Scientist: The target is a bacterial tRNA/rRNA methyltransferase/putative endonuclease.

Target sequence: MPFWTYMLHCADRSFYTGHTDDLQTRIAQHEAGATPGYTENRRPLKLVWSQQFGTRMEALEAERQIKGWSRAKKLALIREDWKLISMLARSNKEK

Starting minibinder: QLSPSAMRFVLALFSPEPPGRGVLPEDAISQMTNEQGEAFLELAGERWERAGGRESAGEIARRVLREDPRYREFYLANQ

Structure prediction before any mutation:
């Protein structure tokens, strides 16, 4: 059974991250305003990234981590800029 | 789009890991095309999953960059 982690671009230019077992239904609920909370007053929304996982725990963990990412990391992910993703992952840079 | 294993690897790279620190050689990475970067993450992710927790994502990434024939030339050229 697949699970999904996803990111929406909101009208105020912020990003929302969530997970679900039914991506299309969940997005439709957000667009309809049927999801109380962050996205309700920030419509229209655009799905800008999603990832399938085999378990709910994997999708939930991805959501929790990506929520904490900087805007630069989120943009690199959305753009599929894998070189930049690898460069942003470094810490304690070698000279 | 990455495979699930490669995406899990990316997530692990951004996690705090005090032993190993996740230091990657910037010059080797900067020499890659985006397609080579994607292939690197897929390979490293597969190896990290196979290691079963014996090595951190950062340790795996560094080893791939230094030792795998596909990427070793970037590393050697930038020393």
């Amino acid at each position: 059974m697949p699970f999904w982690t996803y990111m929406l671009h909101c009208a105020d230019r912020s990003f929302y991250t969530g997970h679900t077992d039914d991506l299309q239904t969940r997005i439709a609920q957000h667009e309809a305003g049927a999801t109380p909370g962050y996205t309700e007053n920030r419509r229209p929304l655009k799905l800008v990234w999603s990832q399938q996982f085999g378990t709910r725990m994997e999708a939930l963990e991805a959501e929790r981590q990506i929520k904490g990412w900087s805007r630069a990391k989120k943009l690199a992910l959305i753009r599929e800029d894998w070189k930049l993703i690898s460069m942003l992952a470094r810490s304690n840079k070698e000279k | 789009q990455l495979s699930p294993s490669a995406m899990r690897f990316v997530l692990a790279l951004f996690s705090p890991e005090p032993p190993g620190r996740g230091v990657l050689p910037e010059d080797a990475i900067s020499q890659m095309t985006n397609e080579q970067g994607e292939a690197f993450l897929e390979l490293a992710g597969e190896r990290w999953e196979r290691a079963g927790g014996r090595e951190s994502a950062g340790e795996i990434a560094r080893r791939v960059l230094r030792e795998d024939p596909r990427y070793r030339e970037f590393y050697l050229a930038n020393q």

Colleague: All structures and binding effects here are computed, not measured.

Scientist: What does Leu24 to Arg do in a binder loop?

Colleague: It is predicted to boost binding, so Arg24 enters the parent sequence. Leucine only grazes target Ser86 and Arg90, and arginine has no lasting partner. Elsewhere, binder Gln1 gains a hydrogen bond and binder Ser15 loses one. A charged side chain may suit this apparently exposed spot.

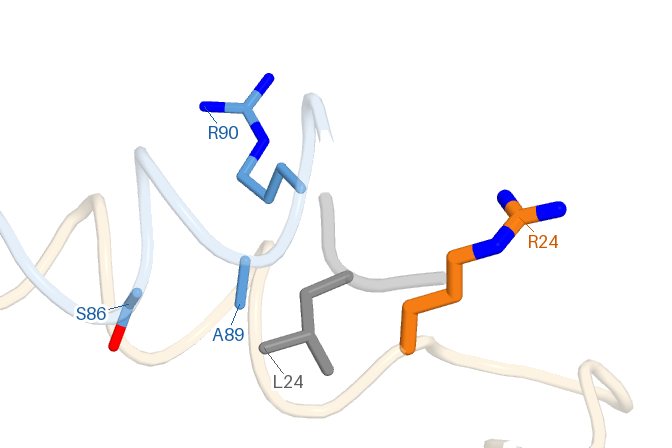
Leu24 to Arg, with the old side chain gray, the new one orange, and target Ser86, Ala89 and Arg90 blue. Here and below, any dashes link polar atoms that lie close in one sampled model; the text counts only contacts that most of the models share.

Scientist: And Leu2 to Lys, in the binder's opening loop?

Colleague: Predicted binding is reduced. Both residues rest against target Trp82 and make a backbone hydrogen bond to target Gln51. Lysine adds a salt bridge to target Glu80, but binder Gln1 loses its bond to Gln51. Leucine may fit the tryptophan better.

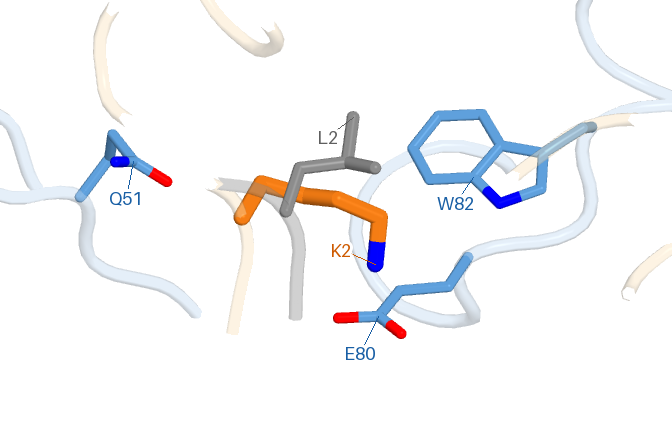
Leu2 to Lys beside target Gln51, Glu80 and Trp82.

Scientist: How does Ser15 to Asp fare, in the loop after the binder's first helix?

Colleague: The modelled interaction gets much weaker. Either residue only brushes target Gln65, and binder Glu26 even gains a salt bridge to target Lys93, so the contacts don't explain the drop.

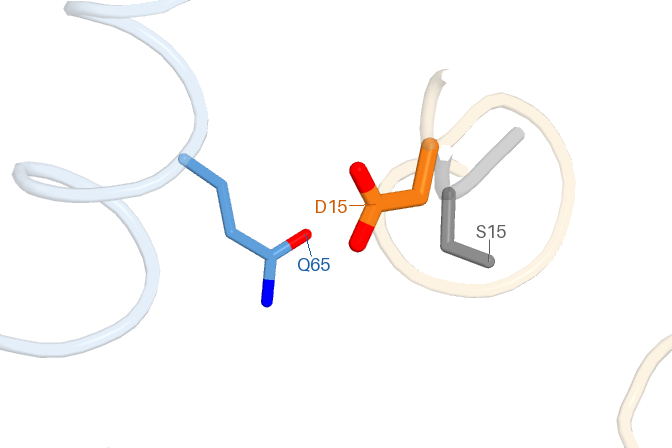
Ser15 to Asp near target Gln65.

Scientist: What about Met7 to Trp, within that first helix?

Colleague: The calculation strongly disfavors it. Methionine lies against target Trp49, Gln51, Phe53 and Leu77. Tryptophan trades Phe53 for target Trp82, and binder Gln1 loses its hydrogen bond to Gln51. The rigid ring probably fits this largely nonpolar patch poorly.

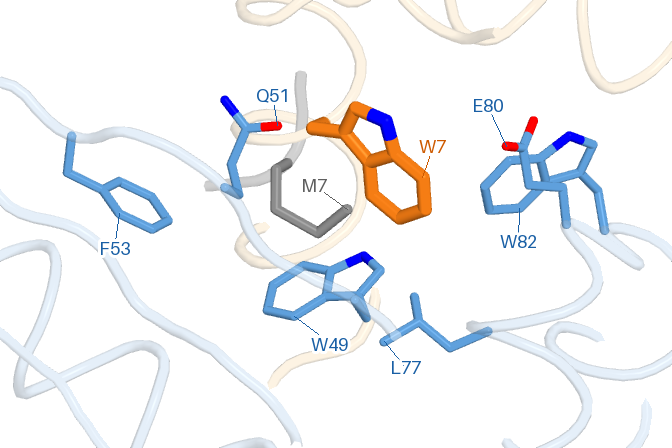
Met7 to Trp among target Trp49, Gln51, Phe53, Leu77 and Trp82.

Scientist: The next step is Glu38 to Arg, in the binder's third helix. What happens?

Colleague: Predicted binding is improved, and Arg38 joins the parent sequence. Glutamate sits close to target Glu80, another negative charge, whereas arginine just skims target Trp82. The benefit likely comes from relieving repulsion.

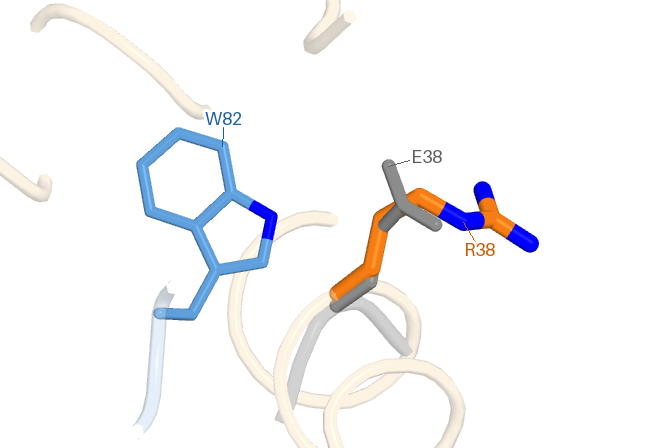
Glu38 to Arg near target Trp82.

Scientist: What follows from Ser15 to Phe in the binder?

Colleague: It is predicted to diminish binding sharply. Serine hardly reaches target Gln65, while phenylalanine nestles against target Trp69, Lys73, Ile85 and Ala89. Those added contacts don't account for a loss. Given the aspartate result too, this loop may need a small, neutral residue.

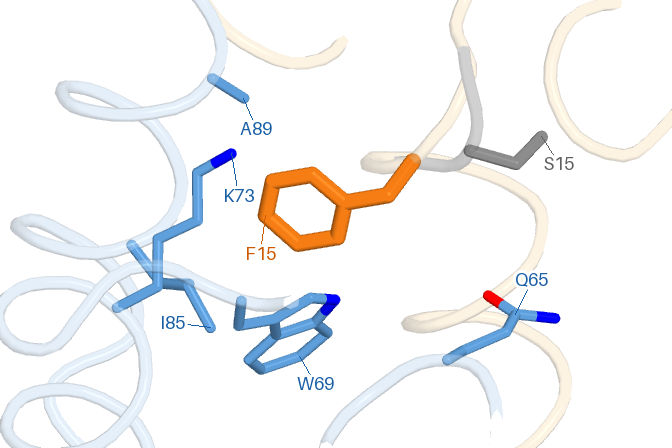
Ser15 to Phe with target Gln65, Trp69, Lys73, Ile85 and Ala89.

Scientist: And binder Met7 to Leu?

Colleague: That is inferior by the score. Leucine keeps target Trp49, Gln51 and Phe53 but no longer reaches target Leu77. Both side chains are hydrophobic, which suggests that shape matters too.

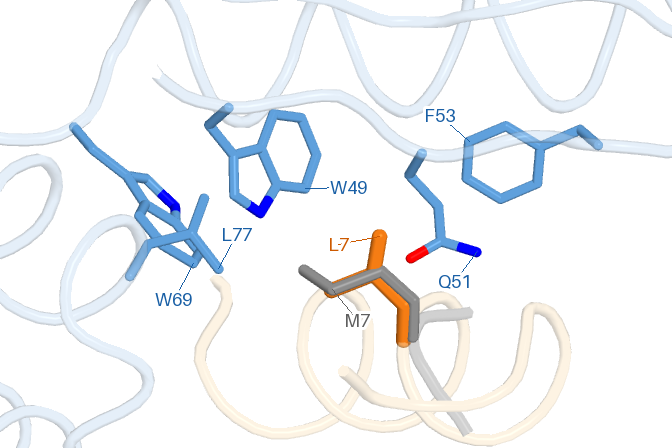
Met7 to Leu among target Trp49, Gln51, Phe53, Trp69 and Leu77.

Scientist: What about Glu26 to Asn together with Ser30 to Asp, in the binder's second helix?

Colleague: The pair weakens the modelled interaction. Asn26 retains glutamate's contact with target Arg90 and adds hydrogen bonding to target Ser86. Asp30 stays against target Met87, adding hydrogen bonds to target Lys83, Ser86 and Met87 and a salt bridge to Arg90. These bonds may not repay the cost of shedding water, and neither mutation can be blamed alone.

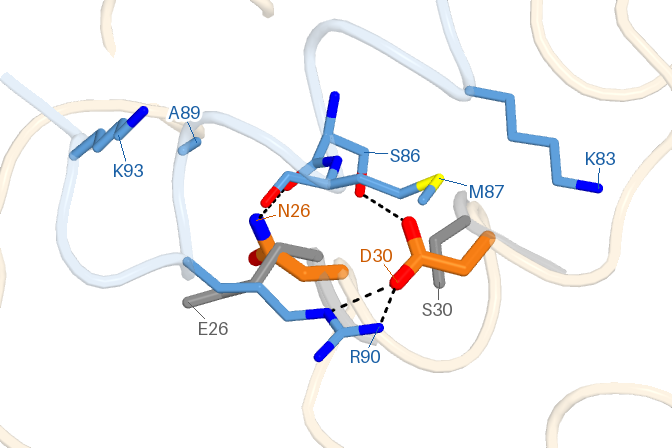
Glu26 to Asn and Ser30 to Asp facing target Lys83, Ser86, Met87 and Arg90.

Scientist: In the same helix, how does Asp27 to Trp compare?

Colleague: Predicted binding is essentially unchanged, and the parent sequence keeps Asp27. Tryptophan gives up the salt bridge to target Arg90 but still lies against that residue. Contact between ring and arginine may compensate.

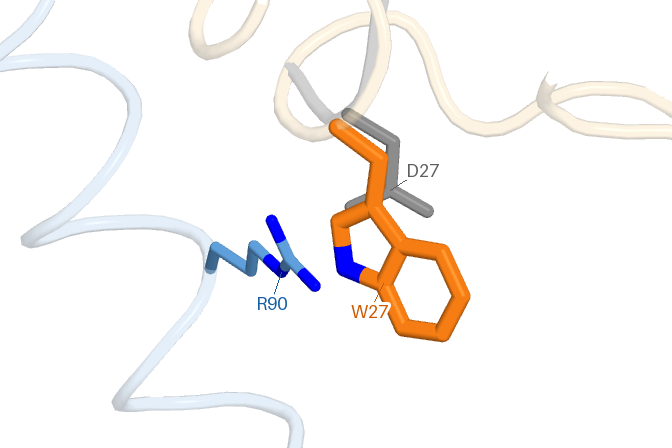
Asp27 to Trp beside target Arg90.

Scientist: This step combines Ser3 to Asn and Glu17 to Trp, both in binder loops. What is the result?

Colleague: The calculation disfavors it. Position 3 only grazes target Gln51 either way, while position 17 goes from no stable partner to brushing target Lys93. Such faint contacts identify neither the cause nor the mutation responsible.

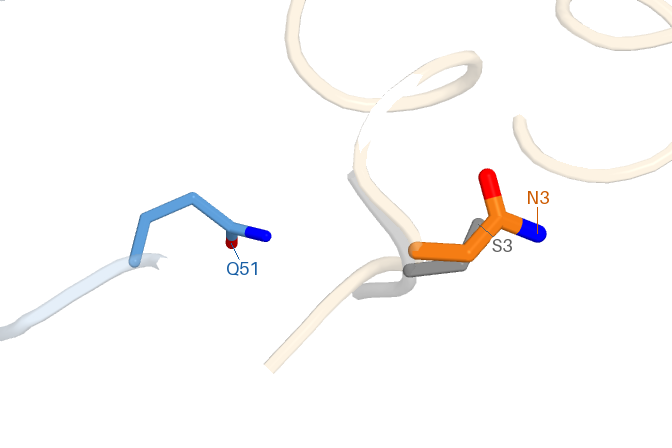
Ser3 to Asn near target Gln51.

Scientist: What does binder Leu2 to Phe do?

Colleague: Predicted binding is greatly reduced. The backbone bond to target Gln51 and the contact with target Trp82 persist, but binder Gln1 loses its backbone bond to target Glu80. As with lysine, replacing leucine seems to unsettle the neighboring chain end.

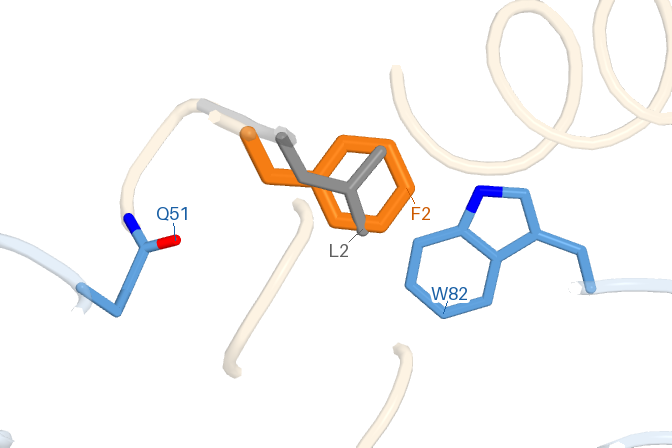
Leu2 to Phe beside target Gln51 and Trp82.

Scientist: And Glu26 to Pro, in the binder's second helix?

Colleague: It is far inferior by the score. Glutamate leans on target Arg90, whereas proline scarcely meets it or target Ser86. Proline lacks a backbone amide hydrogen and restricts the chain, so it may also distort the helix.

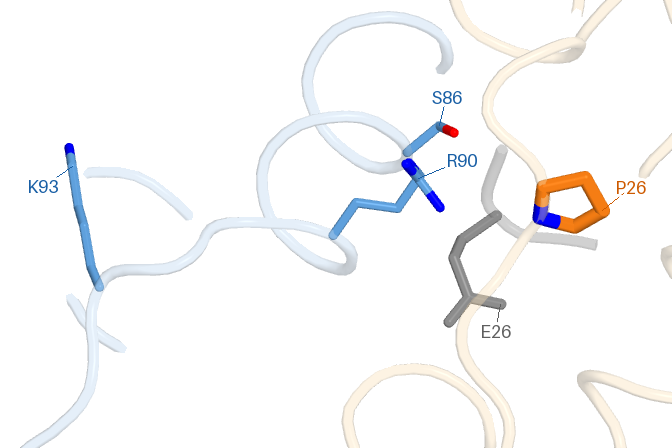
Glu26 to Pro near target Ser86, Arg90 and Lys93.

Scientist: How about Met7 to His in the binder?

Colleague: The modelled interaction gets far weaker. No reliable placement emerges to compare with methionine's contacts at target Trp49, Gln51, Phe53 and Leu77. A polar ring plausibly suits that greasy surface badly.

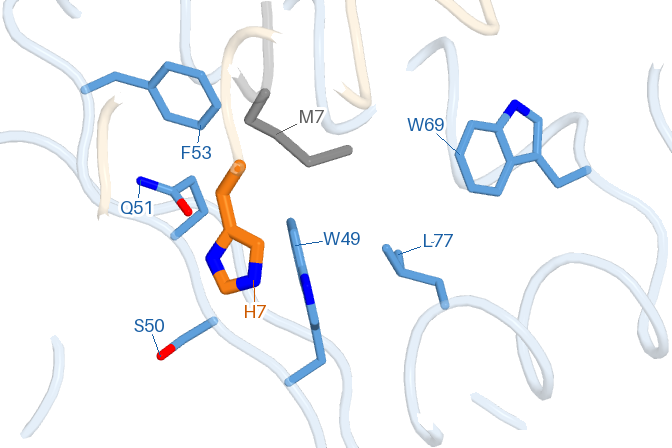
Met7 to His with target Trp49, Gln51, Phe53 and Leu77.

Scientist: What if binder Met7 to Val comes with Glu35 to Ala in the third helix?

Colleague: Together they are predicted to diminish binding greatly. Valine keeps target Trp49 and Gln51 but loses target Phe53 and Leu77, and binder Leu2 loses its backbone bond to Gln51. Position 35 has no persistent contact either way. Valine may be too short, though this step doesn't isolate it.

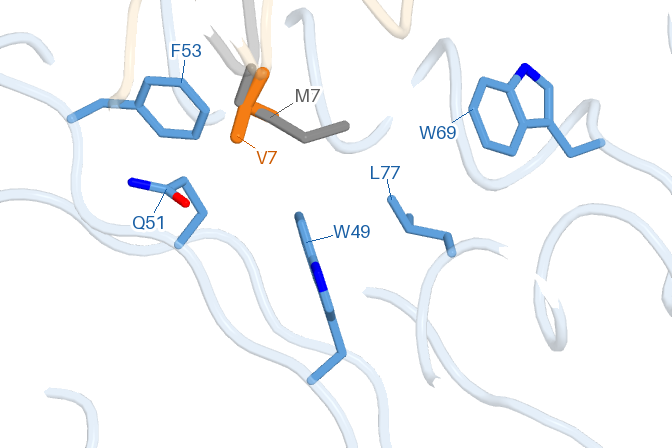
Met7 to Val among target Trp49, Gln51, Phe53, Trp69 and Leu77.

Scientist: What about Val10 to Ala with Gly37 to Ala, in the binder's first and third helices?

Colleague: The modelled interaction gets stronger, and both enter the parent sequence. Val10 hardly meets target Trp82, but Ala10 settles against it. Ala37 brushes that ring, where glycine has no regular partner. Binder Phe14 also gains Trp82, although some other contacts disappear. A smaller residue 10 may allow closer seating, and alanine at 37 may steady its helix, but the credit belongs to the pair.

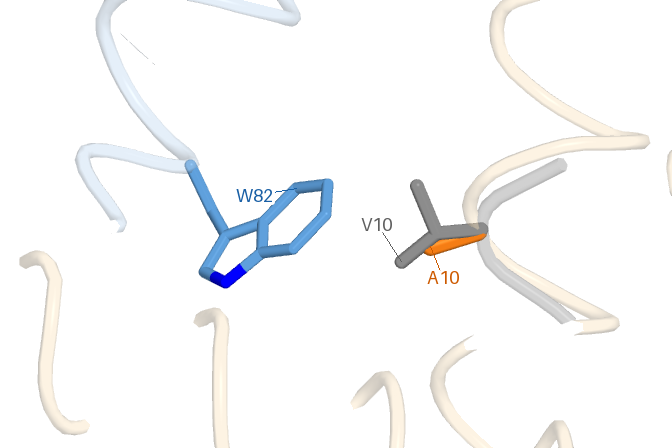
Val10 to Ala beside target Trp82.

Scientist: How does Leu41 to Ile fare in the binder's third helix?

Colleague: The two are about level by the score, so Leu41 stays. Both rest on target Trp82, which seems to accept either isomer. Binder Arg38 gains a salt bridge to target Glu80 and binder Asn34 switches a hydrogen bond, with no evident net benefit.

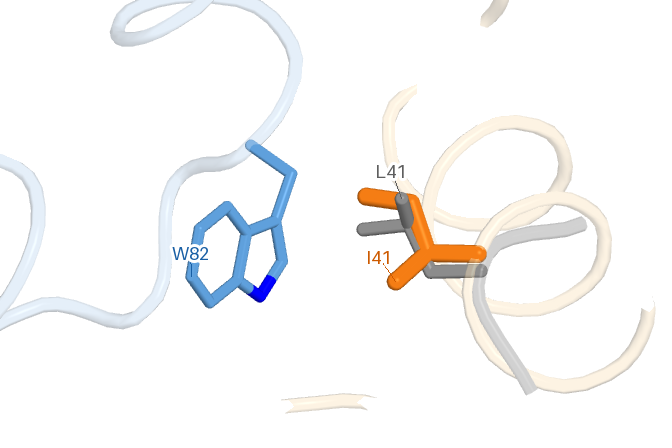
Leu41 to Ile beside target Trp82.

Scientist: And binder Met7 to Ile?

Colleague: Predicted binding is about the same, and Met7 remains. In this parent sequence, methionine contacts target Trp49, Gln51, Phe53, Leu77 and Trp82, and isoleucine keeps all but Leu77. Leucine also loses Leu77, so that loss alone need not be costly. Isoleucine's shape or the changed parent sequence could explain the difference.

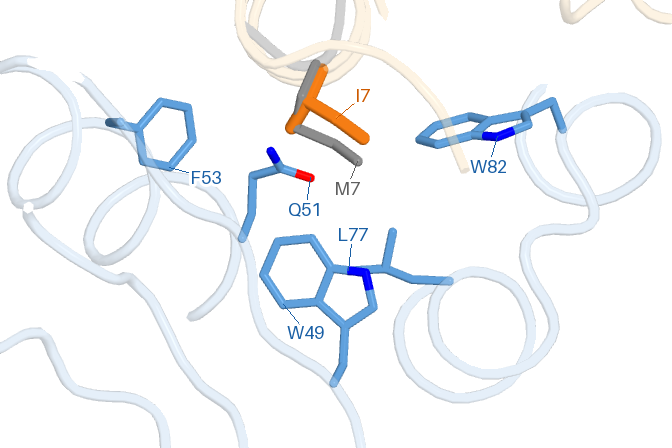
Met7 to Ile among target Trp49, Gln51, Phe53, Leu77 and Trp82.

Scientist: Which design ranks highest overall?

Colleague: The one carrying Val10 to Ala, Leu24 to Arg, Gly37 to Ala and Glu38 to Arg. It is far superior to the start by the score, and its interface is confidently predicted.

Its sequence: QLSPSAMRFALALFSPEPPGRGVRPEDAISQMTNEQARAFLELAGERWERAGGRESAGEIARRVLREDPRYREFYLANQ

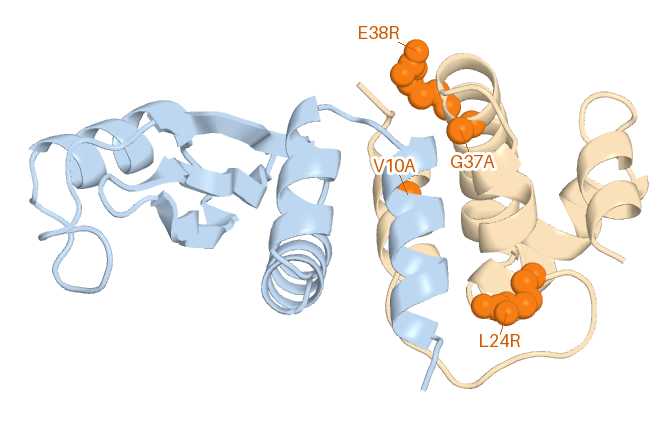
The whole final complex, with the target pale blue, the binder pale orange and side chains differing from the start as orange spheres.

Scientist: So what does this target want from a binder?

Colleague: The predictions favor well-fitted nonpolar side chains around target Trp82: leucine at binder position 2, methionine or isoleucine at 7, leucine or isoleucine at 41, and alanines together at 10 and 37. Position 7 also covers target Trp49 and Phe53, while binder Leu11 and Phe14, neither varied here, meet target Trp69.

Polar contacts complete the modelled interface. Binder Arg8 pairs with target Glu58, binder Ser30 and Asn34 hydrogen-bond along the target stretch from Asp81 to Ser86, and binder Glu26 and Asp27 lie against target Arg90, with tryptophan tolerated at 27. Arginine is favored at binder positions 24 and 38.

On the binder, the predictions argue against a negative charge near target Glu80, rings or leucine at 7, lysine or phenylalanine at 2, aspartate or phenylalanine in place of Ser15, and proline at 26. They appear to reward fit more than added contacts.